Student: The target is the arginine decarboxylase proenzyme from Thermoprotei, or possibly one domain of it. Its sequence is: MERREDVIVGKHVYGSLYGVPREKATDEEYLRGVVVRAAESAGATVHAVNSWTIPGEKGGVSVIVLVLESHLALHTWPEYDYATFDIYTCGEHTDPWKAFELLLSELKPRKYTVHYVDRSQEKTVLEAQPRR

The starting design is an 83-residue minibinder: NEDEVLTRRDRSRLINQMHALAYARAAQVSPGAQPEVMRLLKEGKNRVRRARTLTVREGRERLQALIDGLQRIYEADLEARRQ

How does it sit?

Tutor: It lays its first helix against the target. At one end, binder Arg8 and Arg9 form salt bridges with target Glu92, and Arg13 with target Asp118. Further along, binder Asn16, His19, Ala20, Tyr23 and Ala27 meet a largely aromatic patch of the target: Trp97, Phe100, Tyr112 and Tyr116. Every structure and every verdict on binding here is computed, not measured.

Student: The first round changes binder Gln17, which has no lasting contact with the target. What does Gln17Arg do?

Tutor: It is predicted to be harmless, but no help, so the starting design remains the baseline. The arginine finds no steady partner either.

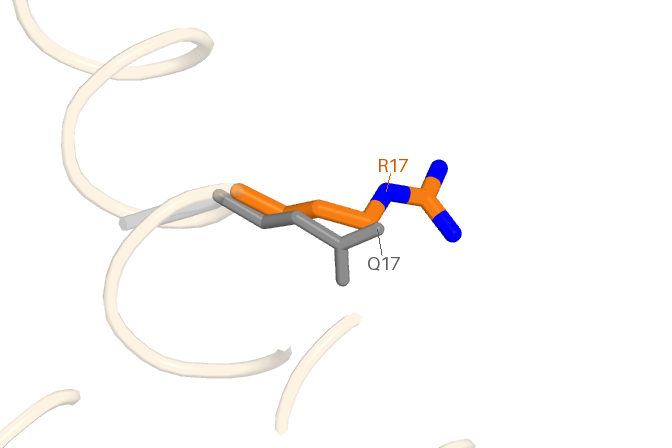
Gln17Arg, with no target residue near enough to draw; close-ups show old side chains in gray, new ones in orange and target residues in blue. The close-ups each come from a single predicted structure, whose polar contacts are dashed; the text follows the consensus of the predictions, so the two can differ.

Student: What about Thr7Leu/Ala20Gly? Thr7 lies in a loop with no steady contact, and Ala20 rests on target Trp97.

Tutor: Computed binding goes up, and this becomes the baseline. The binder shifts: Leu7 leans on target Arg3, Gly20 only grazes Trp97 and Tyr116, and Arg9 swaps target Glu92 for Glu122. Losing a methyl group may let the helix settle differently, but the credit belongs to the pair.

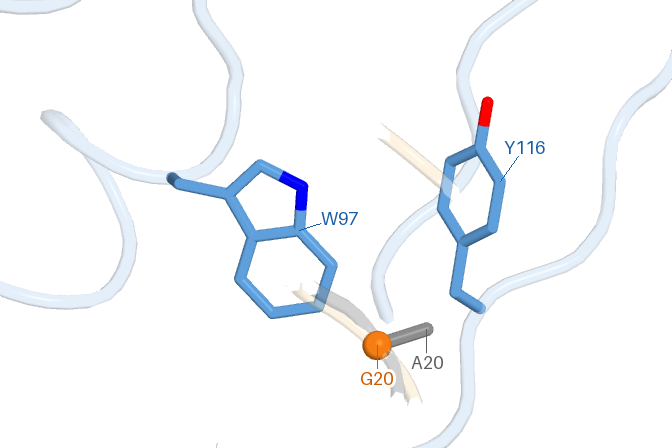
Ala20Gly beside target Trp97 and Tyr116, with the old binder laid onto the new pose.

Student: Ala24 just brushes target Val114. How does Ala24Phe fare?

Tutor: The calculation disfavors it, so it is dropped. The ring reaches target His115 and Pro130, but the salt bridges from Arg8 to Glu92 and Arg9 to Glu122 disappear. A bulky, rigid group here may disturb the far end of the helix.

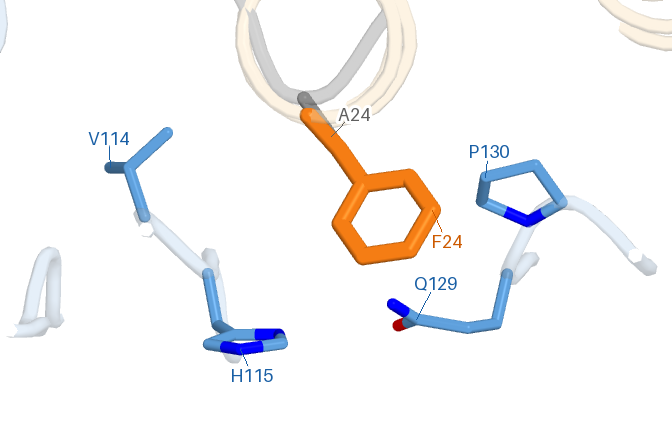
Ala24Phe with target Val114, His115, Gln129 and Pro130.

Student: His19 lies against target Trp97. What happens with His19Pro?

Tutor: It is predicted to be helpful and joins the baseline. Proline keeps the Trp97 contact, Asn16 now hydrogen-bonds to that tryptophan through its backbone, and Gln17 reaches target Tyr116 and the Leu126 backbone. Proline usually strains a helix, but here it may adjust the local shape to suit the target.

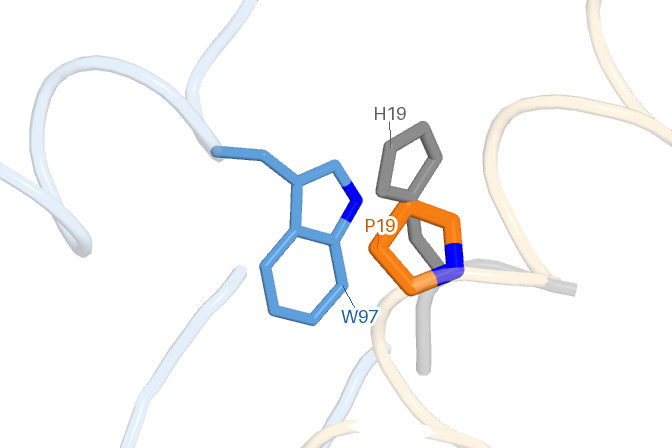
His19Pro against target Trp97.

Student: Leu7 now touches target Arg3 and Glu5, while Gly20 skims Trp97 and Val114. And Leu7Thr/Gly20Ala?

Tutor: That is expected to be a much weaker binder, and the baseline stands. Ala20 rests on Trp97 again, but the pose moves, Thr7 hardly reaches the target, and Leu6 leaves target Leu126. Undoing the earlier pair supports its value without separating its members.

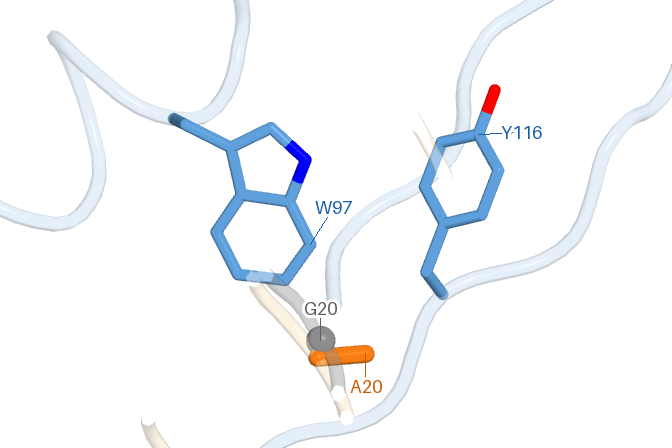
Gly20Ala near target Trp97 and Tyr116.

Student: Arg9 contacts target Glu5, Val7 and Glu122 and the Arg4 backbone. Arg13 contacts target Asp118, Glu122 and Thr124. What of Arg9Asp/Arg13Tyr?

Tutor: Computed binding falls sharply, so neither is kept. No reliable pose emerges, leaving no new contacts to read. Trading two positive charges for an acid and a ring beside acidic target residues is a plausible cause.

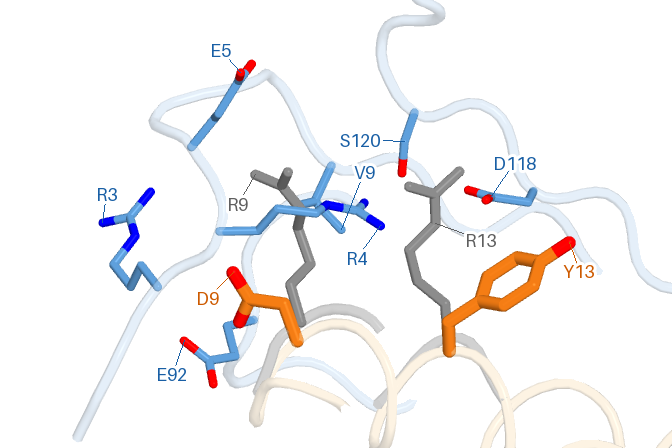
Arg9Asp/Arg13Tyr, with target residues including Arg3, Arg4, Glu5, Glu92 and Asp118.

Student: Leu7 sits on target Arg3 and Glu5, and Leu14 on target Leu126. How about Leu7Met/Leu14Ala?

Tutor: The pair is predicted to be very damaging and is discarded. Neither new side chain holds a contact, and Leu6 also loses Leu126. Alanine is probably too short to fill the leucine's place, though methionine may share the blame.

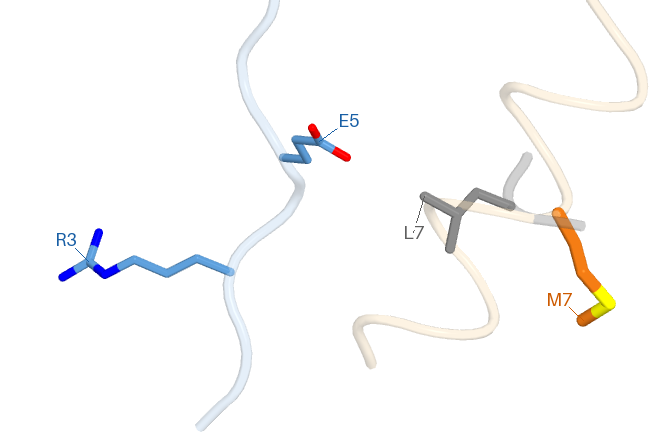
Leu7Met near target Arg3 and Glu5.

Student: And Leu14Trp alone, at that same contact with Leu126?

Tutor: It is strongly disfavored by the calculation, so Leu14 stays. The binder shifts, tryptophan finds no steady partner, and Leu6 and Leu7 come off target Leu126 and Arg3. The spot seems to need a leucine-sized group.

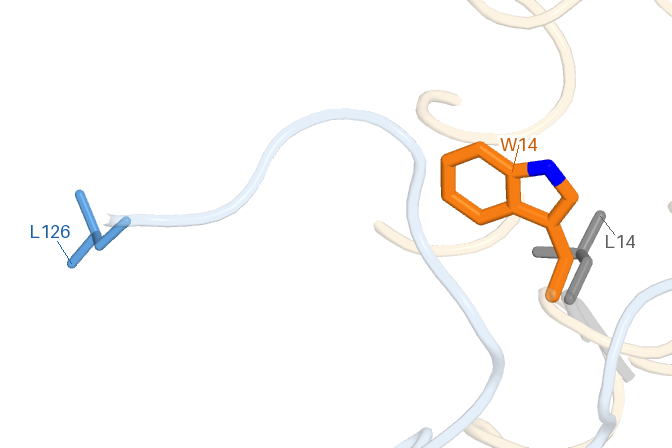
Leu14Trp beside target Leu126.

Student: Gln17 touches target Tyr116 and Glu127 and bonds to the backbone of Leu126 and Ala128. Tyr23 lies on target Trp97, Phe100 and Glu101, with hydrogen bonds to Glu101 and Tyr112. What does Gln17Ser/Tyr23Leu do?

Tutor: Computed binding drops steeply, and the baseline holds. The binder has no dependable placement. Serine lacks glutamine's reach, and leucine lacks tyrosine's ring and hydroxyl, so either loss could matter.

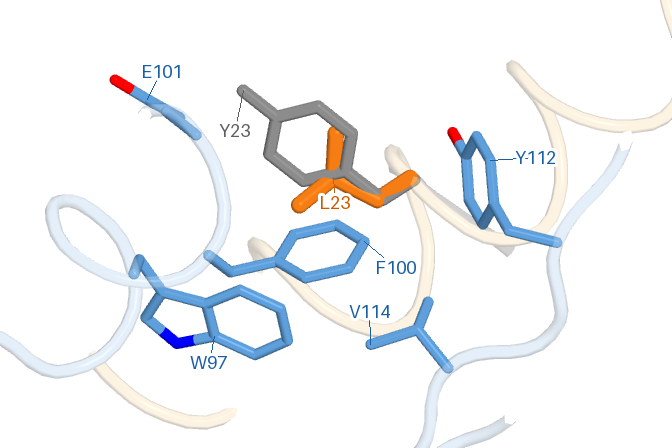
Tyr23Leu among target Trp97, Phe100, Glu101, Tyr112 and Val114.

Student: What about Gln17Leu/Pro19Lys, changing that same glutamine and the proline on target Trp97?

Tutor: This is predicted to be very harmful and is set aside. Leu17 keeps Tyr116 but cannot make the glutamine's hydrogen bonds. Lys19 keeps Trp97 and adds a salt bridge to target Asp95, yet the pose moves, costing Leu6 its hold on Leu126 and Arg9 its bridge to Glu122. The new charge pair apparently cannot offset those losses.

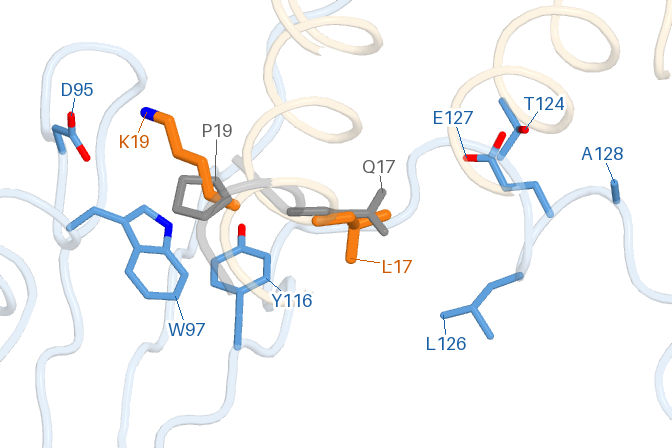
Gln17Leu/Pro19Lys, with target residues including Asp95, Trp97, Tyr116 and Leu126.

Student: Leu6, in the loop before the helix, leans on target Leu126. How does Leu6His do?

Tutor: A far weaker binder is expected, so Leu6 remains. Histidine makes no lasting contact, the pose changes, and Leu7 and Arg9 lose contacts with target Arg3 and Arg4. A polar ring is probably a poor partner for the greasy Leu126.

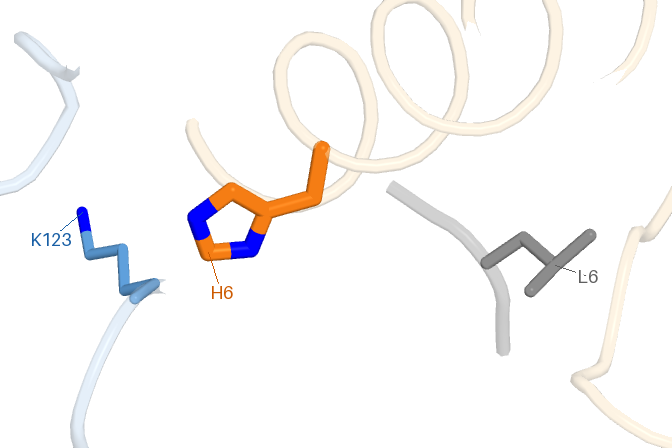
Leu6His near target Lys123, with the old binder laid onto the new pose.

Student: Back at Ala24, with its faint touch on target Val114, what does Ala24Gln do?

Tutor: It is predicted to be advantageous and enters the baseline. Glutamine rests on Val114 and hydrogen-bonds to its backbone. Elsewhere, Arg13 gains a salt bridge to target Glu122, and Gln71 meets target Arg131. Unlike phenylalanine, a flexible amide can pair with the backbone of this strand, which likely explains the difference.

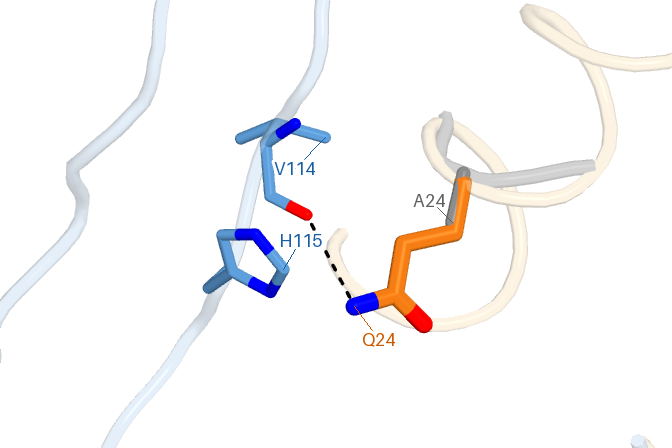
Ala24Gln with target Val114 and His115.

Student: Leu7 touches target Arg3, and Tyr23 still lies among Trp97, Phe100, Glu101 and Tyr112. And Leu7Glu/Tyr23Leu?

Tutor: The calculation strongly disfavors it, and it is not kept. Again no trustworthy pose appears. Both designs containing Tyr23Leu behave this way, which points to the tyrosine, although it is never changed alone.

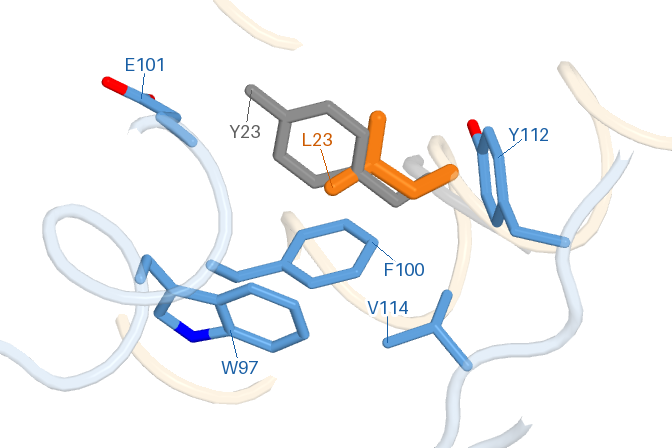
Tyr23Leu with target Trp97, Phe100, Glu101, Tyr112 and Val114.

Student: Ala27 sits against target Tyr112. What about Ala27Gly?

Tutor: Computed binding goes down, so alanine stays. Glycine makes a backbone hydrogen bond to Tyr112 but gives up the packing, and Gln71 loses Arg131. The methyl group probably contributes both contact and helix stability.

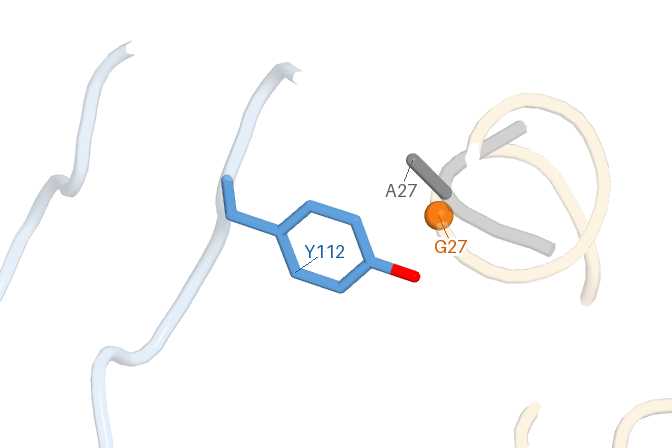
Ala27Gly beside target Tyr112.

Student: Arg13 forms salt bridges with target Asp118 and Glu122 and lies on Thr124. How does Arg13Met fare?

Tutor: It is predicted to be highly damaging and is left out. Methionine touches target Val9 and Asp118, but the bridges and the Thr124 contact are gone, and binder Ile67 and Asp68 lose target Ala128 and Arg131. A nonpolar side chain may be ill suited to this polar spot.

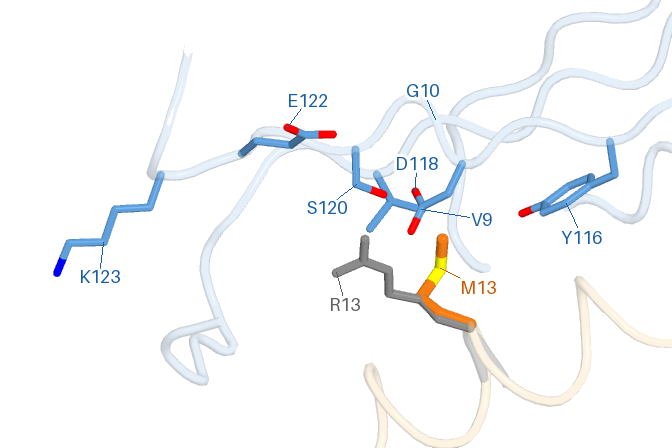
Arg13Met, with target residues including Val9, Asp118 and Glu122.

Student: Leu6 touches target Leu126, and the Asn16 backbone bonds to Trp97. What does Leu6Phe/Asn16Thr give?

Tutor: The pair is predicted to be tolerated, with no clear gain, so the baseline is unchanged. Phe6 covers target Val125 and Leu126. Thr16 keeps the backbone bond and touches target Lys11 and Tyr116, while Arg13 and Gln17 each lose an interaction. Compared with histidine, this suggests that position 6 can take a ring if it is hydrophobic.

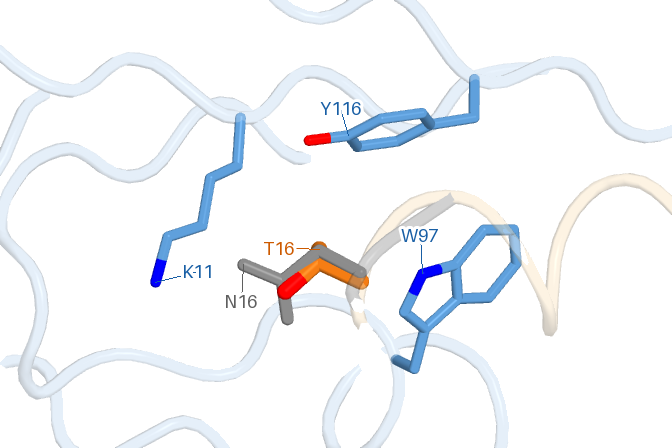
Asn16Thr with target Lys11, Trp97 and Tyr116.

Student: And Arg13His/Gln71Ile? Arg13 holds Asp118, Glu122 and Thr124, while Gln71, on the third helix, touches target Arg131.

Tutor: Computed binding stays about level, and the baseline is retained. His13 hydrogen-bonds to Asp118 and keeps Thr124, while Ile71 has no steady contact. The salt bridges at position 13 therefore look dispensable, perhaps provided a polar side chain still lies on Thr124.

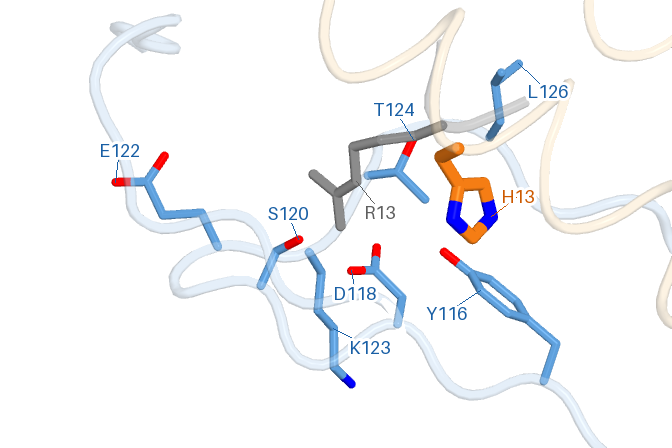
Arg13His, with target residues including Asp118, Glu122 and Thr124.

Student: Asp10 pairs with target Arg3, touches Val125 and sits near the like-charged Glu122. What about Asp10Glu?

Tutor: It is expected to be a weaker binder, so Asp10 is kept. Glutamate holds no contact, the pose shifts, and Arg9 and Arg13 lose bonds to Glu122. The charge is the same, so the extra length is the likely problem.

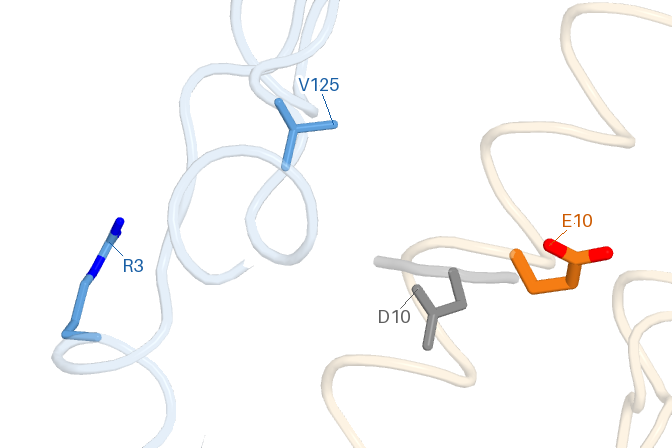
Asp10Glu near target Arg3 and Val125.

Student: Arg13 has those same partners, and Gln17 bonds to the backbone of target Leu126. What does Arg13Glu/Gln17Arg do?

Tutor: It is favored by the calculation and becomes the baseline. Glu13 lies on Asp118 and Thr124, despite sharing Asp118's charge, and Arg17 rests on target Tyr116. Leu7 and Arg8 gain contacts with target Glu5. The contacts don't fully explain the gain. Glu13 and Arg17 are a helical turn apart and might stabilize each other. Gln17Arg alone made no difference earlier, but on another baseline, so neither change can claim the credit.

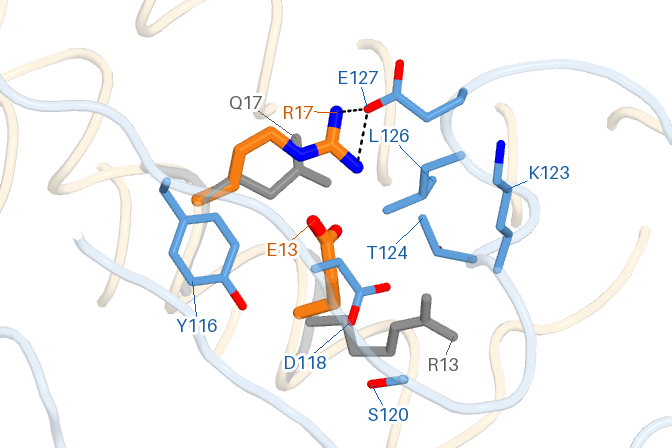
Arg13Glu/Gln17Arg, with target residues including Tyr116, Asp118, Thr124 and Leu126.

Student: Which design is best overall?

Tutor: That last one, carrying Thr7Leu/Arg13Glu/Gln17Arg/His19Pro/Ala20Gly/Ala24Gln. It is predicted to bind far better than the start, with a confidently modelled interface. Its sequence is: NEDEVLLRRDRSELINRMPGLAYQRAAQVSPGAQPEVMRLLKEGKNRVRRARTLTVREGRERLQALIDGLQRIYEADLEARRQ

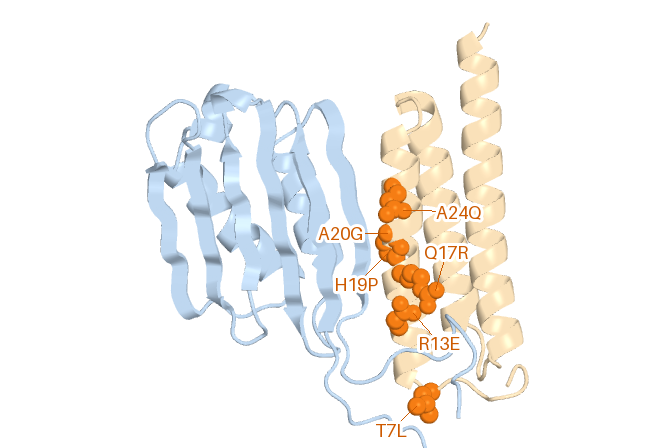
The whole final complex, with the target pale blue, the binder pale orange and side chains that differ from the start as orange spheres.

Student: So what does this target want from a binder?

Tutor: The predictions favor a helix held at both ends. At the target's aromatic patch, they favor binder Tyr23 against Trp97, Phe100 and Glu101, Pro19 on Trp97, an amide at 24 for the Val114 backbone, and alanine at 27 on Tyr112. Gly20 is favored together with Leu7.

At the other end, they favor hydrophobic side chains on target Leu126: leucine or perhaps phenylalanine at 6, and leucine at 14. They also favor the short Asp10 for target Arg3, and probably Arg9 for Glu122. Position 13 seems to need a polar side chain lying on Thr124, not necessarily a positive one, and the best computed design pairs glutamate there with Arg17 on Tyr116.

They argue against large rings at 14 and 24, histidine at 6, methionine at 13, a longer acid at 10, glycine at 27 and, from paired changes only, replacing Tyr23 with leucine. A new contact is no guarantee of a predicted gain when it costs contacts elsewhere along the helix.